Client: The target is a response regulator receiver domain-containing protein from Chitinophaga.

Target sequence: MKKTILVIDDSAPIRYLLEAMLSKEYSVVSAADGFLALAWLSNGNSVDCIVTDLQMPNISGWELLDHLSSSVLYRDIPVVVLSGNVETDATELTNKYSNVFAFTRKPFDPVQLMKTVGEIVGRRVAAAV

Starting minibinder: MSANERFGYMPIAVIKRFAKSMSDTDKQTTRNMLDYIEQELDEEGNDNEELRALIEEGRRILQ

Structure prediction before any mutation:
Amino acid sequence: MKKTILVIDDSAPIRYLLEAMLSKEYSVVSAADGFLALAWLSNGNSVDCIVTDLQMPNISGWELLDHLSSSVLYRDIPVVVLSGNVETDATELTNKYSNVFAFTRKPFDPVQLMKTVGEIVGRRVAAAV
Amino acid sequence: MSANERFGYMPIAVIKRFAKSMSDTDKQTTRNMLDYIEQELDEEGNDNEELRALIEEGRRILQ
Repeated sequence: MKKTILVIDDSAPIRYLLEAMLSKEYSVVSAADGFLALAWLSNGNSVDCIVTDLQMPNISGWELLDHLSSSVLYRDIPVVVLSGNVETDATELTNKYSNVFAFTRKPFDPVQLMKTVGEIVGRRVAAAV
Repeated sequence: MSANERFGYMPIAVIKRFAKSMSDTDKQTTRNMLDYIEQELDEEGNDNEELRALIEEGRRILQ
């Protein structure tokens, strides 16, 4: 039974490589921005974890987090945040959004990201048993 | 799925198209991901010369 990861990043090379990397263990859907991601979710699709960039055009990762955390449909989906902005306060972000389970700074280590996602998704599977 | 199946479409054309507009952090993140692919090939004992050549091309573009 394969879990589904939604990847949101406006950088096409990063988005394609994340999709390929995560496909080792997961079903992966990717979106180039938060608008496309929300549209995909609103079609009644479900995901087990969201990996999203904060620094995106159109709708920021902050606006996306606000939308996800305020929705009864999406607020229980764990989110892993990626950020290249060193001034972003990871503690403040995780305190503000209870659905943000991890904060990862760019440039990130893909091995560590795979480990983090696996722990988050495995934790939810173990809880459901 | 093997590394060959997941990365057989190394996105070199995408890297070439967007490299000039990528931030330094996104370039370094991309280089880290190429290293990850190479590590997977090594662990599989896979000497896929075509994919390894694409990895090197990606590194060169991102310099």

Consultant: All structures and binding effects described here are computed predictions, not laboratory measurements.

Client: What does V14T+Q28A do to the binder?

Consultant: Predicted binding is improved, and this becomes the working design. On helix 1, threonine meets the target's A12, P13 and Y16, as the similarly sized valine does. On helix 2, alanine still reaches target P107, so glutamine's length seems unnecessary. Neither mutation can be credited separately.

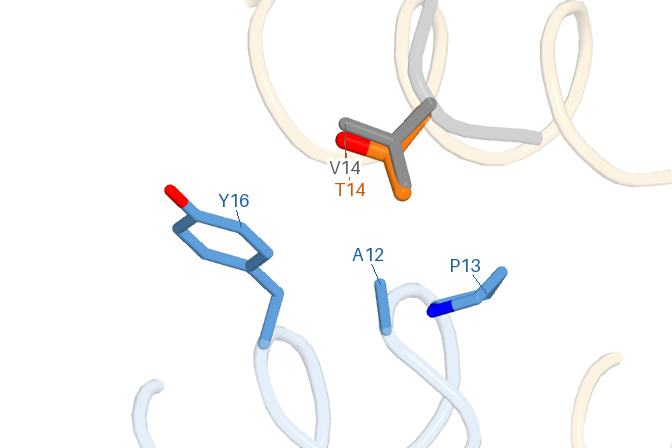
V14T beside target A12, P13 and Y16, with the old side chain gray, the new one orange and target residues blue. In every panel, a dashed line is a polar contact in that particular model; the discussion ignores those that don't recur across predictions.

Client: How does Y36F fare?

Consultant: The modelled interaction gets much weaker. The helix 2 tyrosine rests against target M21, P110 and V111, whereas the phenylalanine design has no reliable placement. Only the hydroxyl is removed, which suggests it matters, though these nonpolar contacts don't show why.

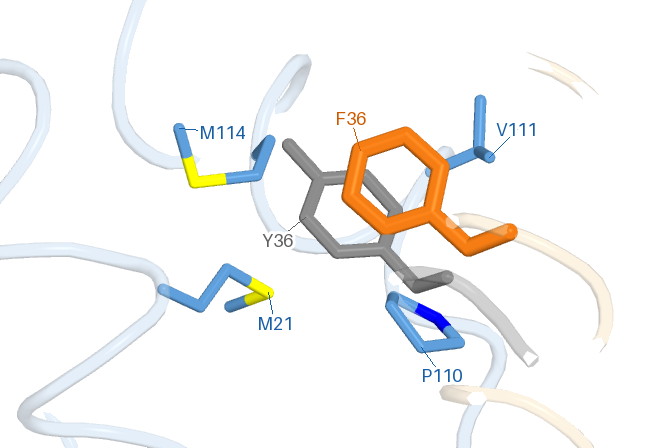
Y36F with target M21, P110, V111 and M114.

Client: And M22F+D26E?

Consultant: Predicted binding is greatly reduced. Binder loop position 22 touches target P13 either way. On helix 2, glutamate stays against target I14 but trades aspartate's salt bridge with target K106 for a hydrogen bond to target S11. Binder R6 also loses target A20 and S23. Either larger side chain could be shifting the fit.

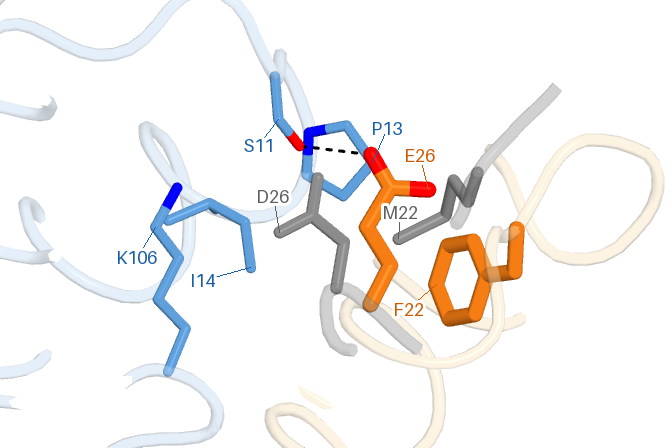
D26E and M22F near target S11, P13, I14 and K106.

Client: What about D26L alone?

Consultant: The predicted effect is strongly negative, with no dependable bound structure. Leucine is close to aspartate in size but cannot form the salt bridge with target K106, so this spot probably needs a polar group.

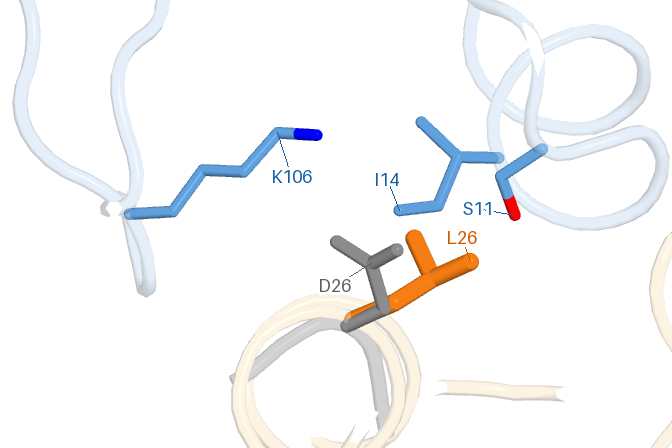
D26L laid onto the earlier design's pose, by target S11, I14 and K106.

Client: What happens with R6S+I15K+N32E?

Consultant: That design is predicted to bind far more weakly, and its placement is uncertain. In the working design, R6 and N32 hydrogen-bond to the target backbone at A20 and F108 respectively, while binder I15 grazes target P13. Serine has much less reach than arginine, and glutamate lacks asparagine's hydrogen-bond donor, but the causes can't be separated.

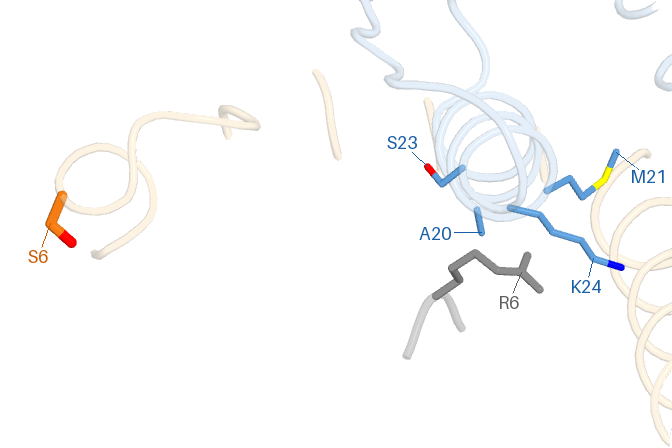
R6S overlaid on the earlier design's pose, with target A20, M21, S23 and K24.

Client: How about N32M+I37E, both on helix 2?

Consultant: Predicted binding drops sharply, and no clear arrangement emerges. Methionine cannot make asparagine's bond to the target's F108 backbone, and glutamate puts a charge where isoleucine lightly touches target L17. Either could be costly.

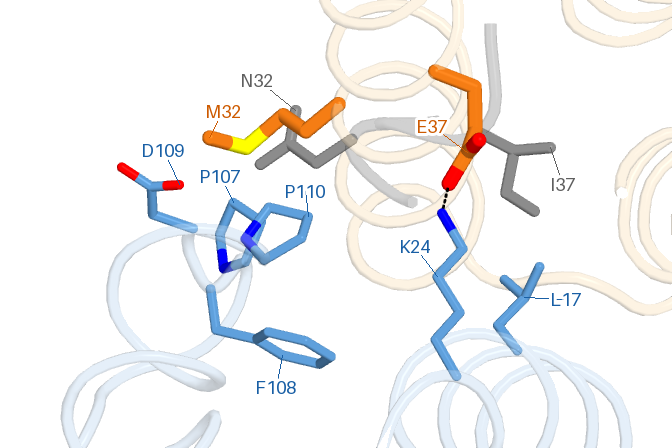
N32M and I37E with target L17, F108 and P110.

Client: What comes of R6W+T30I+I37Y?

Consultant: The modelled interaction is much weaker, leaving no trustworthy new contacts. Tryptophan replaces the arginine bonded to target A20, while binder T30 and I37, which only skim target L17 and, for T30, its neighbours, both grow. Crowding is a possible cause.

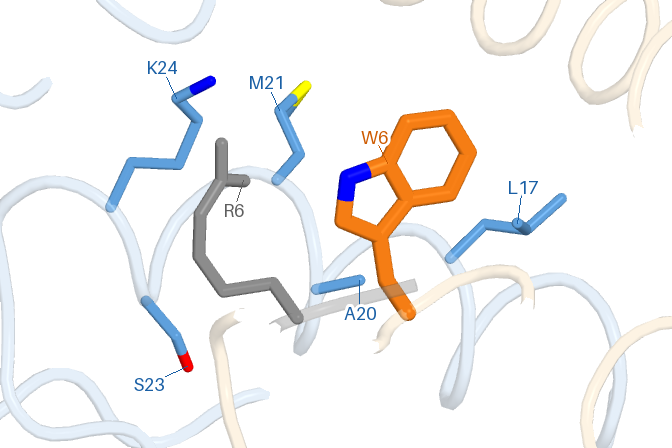
R6W near target A20, S23 and K24.

Client: And Y9R+F18M+T29N?

Consultant: The predicted effect is large and negative, and the binder finds no convincing position. Its Y9 has no regular partner, but its F18 covers target A12 and P13, and its T29 nestles against target I14, P107 and F108. Losing the ring or threonine's methyl group might loosen that nonpolar fit.

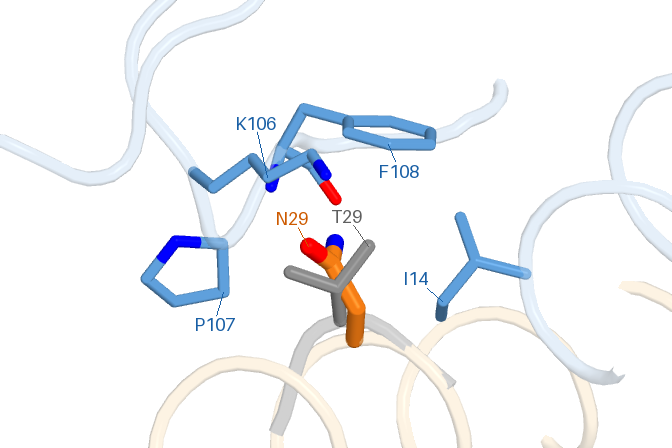
T29N among target I14, K106, P107 and F108.

Client: What does T29Q do by itself?

Consultant: Predicted binding is reduced. Glutamine keeps threonine's partners and adds a hydrogen bond to the target's F108 backbone, and binder D26 gains one to target S11. However, binder R6 lets go of target A20 and S23. The longer side chain may gain locally while disturbing the fit elsewhere.

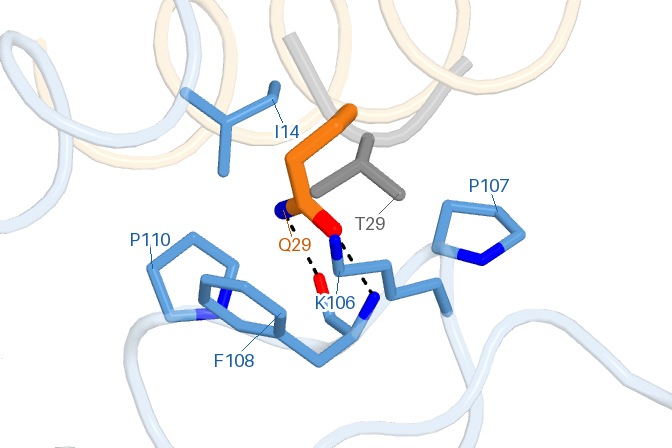
T29Q beside target I14, P107 and F108.

Client: And T25E, near the start of helix 2?

Consultant: It is predicted to bind much more weakly. Glutamate stays against target K106 and also reaches target G84, while binder R6 loses some contact with target A20, and binder M33 leaves target I14. These small shifts don't explain so large a drop.

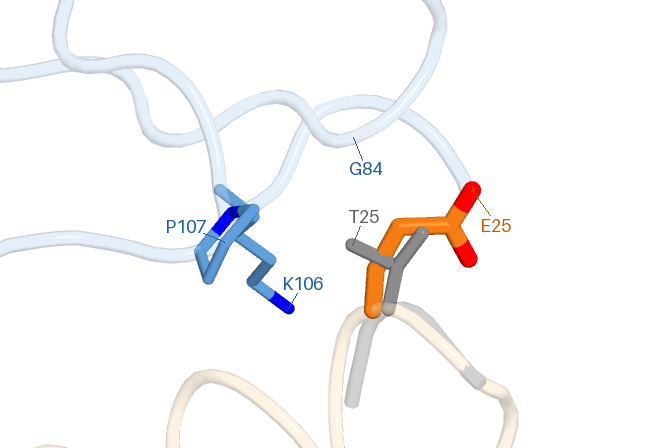
T25E with target G84, K106 and P107.

Client: How does I15V+A28L+Y36L compare?

Consultant: Predicted binding is greatly reduced, without a credible bound arrangement. Binder I15 only brushes target P13, and binder A28 lies against target P107. Removing the tyrosine from target M21, P110 and V111 is a plausible cause given Y36F, although the other mutations may contribute.

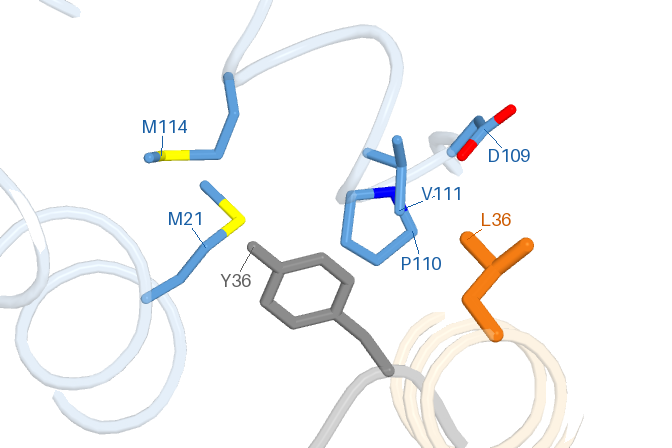
Y36L facing target M21, P110 and V111.

Client: What about T30I+L34F?

Consultant: The modelled interaction gets weaker. On helix 2, isoleucine sits more fully on target I14 and L17 than threonine does, and phenylalanine just reaches that L17, where leucine has no lasting contact. But binder P11 loses target L17, and binder M33 loses target I14 and P110. The added bulk seems to displace existing packing.

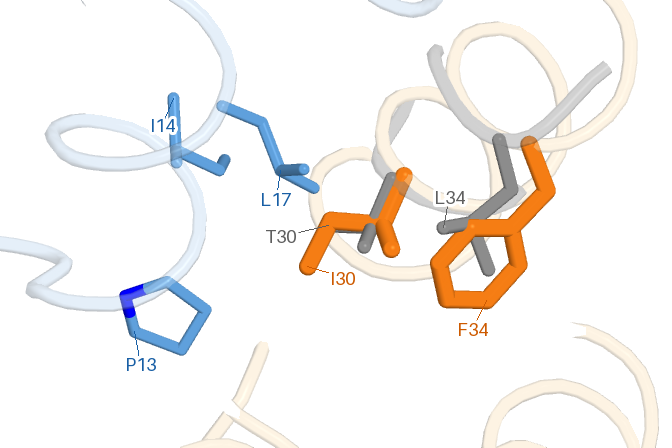
T30I and L34F near target P13, I14 and L17.

Client: What is the result of F7M+M10V+M33F?

Consultant: This design is predicted to bind more tightly and becomes the working design. On helix 1, position 7 exchanges a glancing touch on target L17 for target A20 and K24, and position 10, previously unengaged, meets target A20. On helix 2, F33 keeps the target's L17 and P110 and swaps its I14 and L18 for M21 and F108. A broad ring plausibly suits that hydrophobic patch, though its share isn't isolated. Binder N4 and R17 gain hydrogen bonds to target K24 and Y16 respectively, while binder R6 releases target A20 and S23.

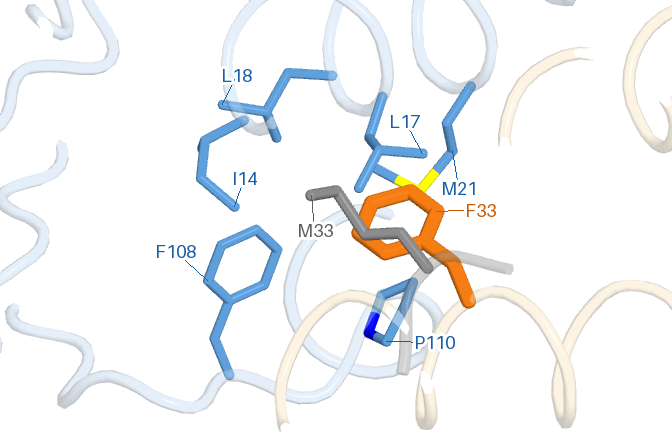
M33F amid target I14, L17, L18, M21, F108 and P110.

Client: And P11A?

Consultant: Predicted binding is greatly improved, so the working design takes this mutation too. Alanine touches target L17 less than proline does. Binder F33 gains target L18, while hydrogen bonds from binder R17 to target Y16 and binder T29 to target F108 disappear. The contacts hardly explain the gain; perhaps helix 1 forms better without proline, which cannot donate a backbone hydrogen bond.

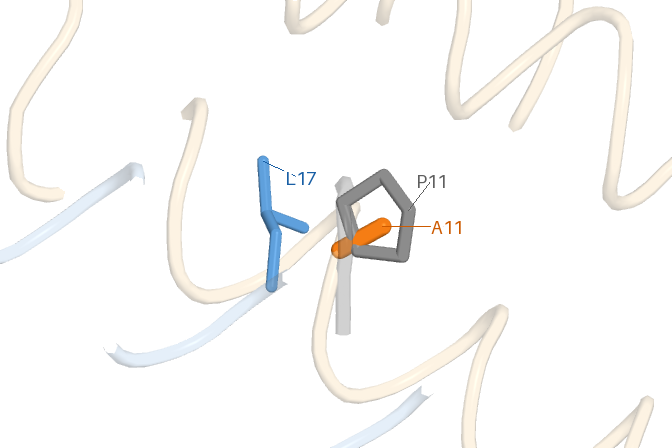
P11A next to target L17.

Client: How does N4A+A11W do?

Consultant: The predicted effect is negative. Alanine gives up asparagine's hydrogen bond to target K24. Tryptophan spreads beyond target L17 onto target P13 and I14, and the binder sits differently. The large ring may force that move, but the lost bond could also matter.

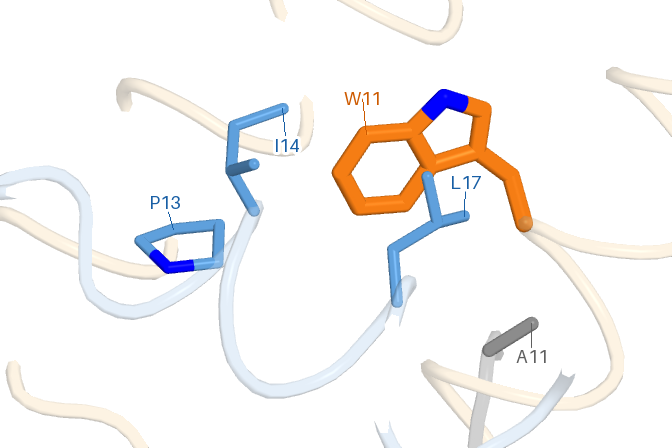
A11W with target P13, I14 and L17.

Client: What about F18N+T30F?

Consultant: The modelled interaction becomes far weaker. Binder position 18 keeps target P13 but loses target A12 and Y16, while binder position 30 extends from target L17 to target P13 and I14. Further along helix 2, N32, F33 and Y36 lose target P110, L18 and M21 respectively. As with T30I+L34F, bulk here may push the helix away, and the missing ring at 18 may add to the loss.

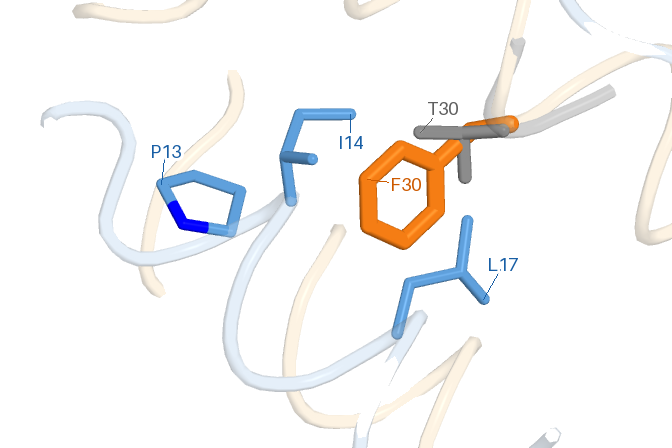
T30F beside target P13, I14 and L17.

Client: And D26I+Y36Q?

Consultant: Predicted binding falls steeply. Isoleucine touches target P13 and I14 but cannot keep the hydrogen bond that aspartate now makes to target S11. Glutamine retains only target V111, losing tyrosine's contact with target M21 and P110 and its hydrogen bond to target K24. Binder M7 also leaves target A20 and K24. Both mutations are suspects, given the single changes at these positions.

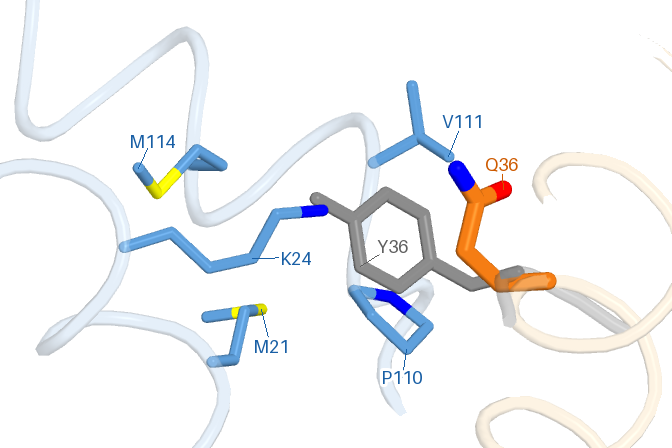
Y36Q with target M21, K24, P110 and V111.

Client: What does T25E+D26E give?

Consultant: Predicted binding is essentially unchanged, and the working design stays as it is. Binder position 25 still meets target K106 and P107, and binder position 26 still bonds to target S11 and touches target I14. Both mutations appear in much weaker earlier designs, so their effects seem to depend on the surrounding sequence.

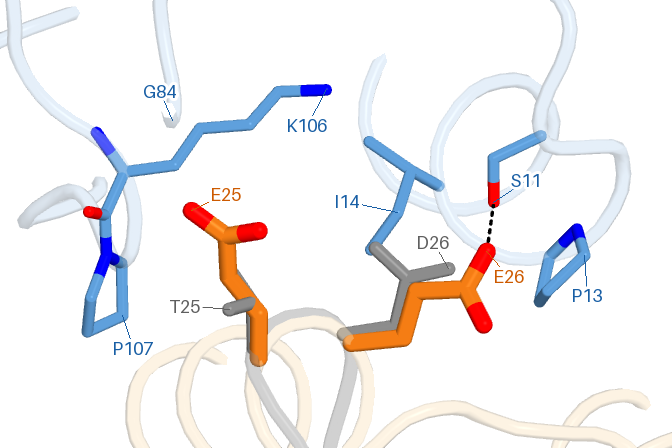
D26E and T25E near target S11, I14, K106 and P107.

Client: Which design is best overall?

Consultant: The one carrying F7M+M10V+P11A+V14T+Q28A+M33F, which is predicted to bind far more tightly than the start, with a confidently modelled interface.

Its sequence: MSANERMGYVAIATIKRFAKSMSDTDKATTRNFLDYIEQELDEEGNDNEELRALIEEGRRILQ

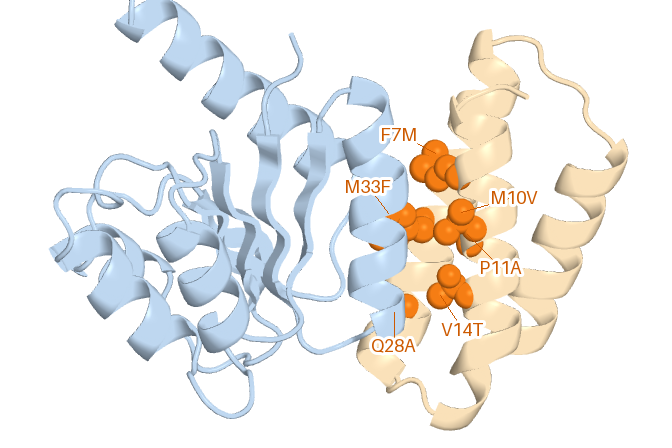
The whole final complex, with the target pale blue, the binder pale orange and side chains that differ from the start as orange spheres.

Client: So what does this target want from a binder?

Consultant: The predictions favor two helices covering a hydrophobic surface, with polar contacts around it. On helix 2, they favor phenylalanine at 33 against target L17, L18, M21, F108 and P110, and tyrosine, hydroxyl included, at 36. A compact threonine suits 29. The polar links come from an acidic residue at 26 near target S11 and K106, asparagine at 32 to the target's F108 backbone, and glutamate at 40, never varied, to target K24.

On helix 1, they favor alanine over proline at 11, the clearest single gain. The best design also has an aromatic ring at 18 over target A12, P13 and Y16, nonpolar side chains at 7 and 10 by target A20, and asparagine at 4 for target K24, though these are only varied alongside other mutations.

The predictions argue against replacing binder Y36, making position 26 hydrophobic or lengthening 29. Less certainly, they disfavor bulk at binder positions 11 and 30, where extra contacts come with a shifted pose or lost packing elsewhere.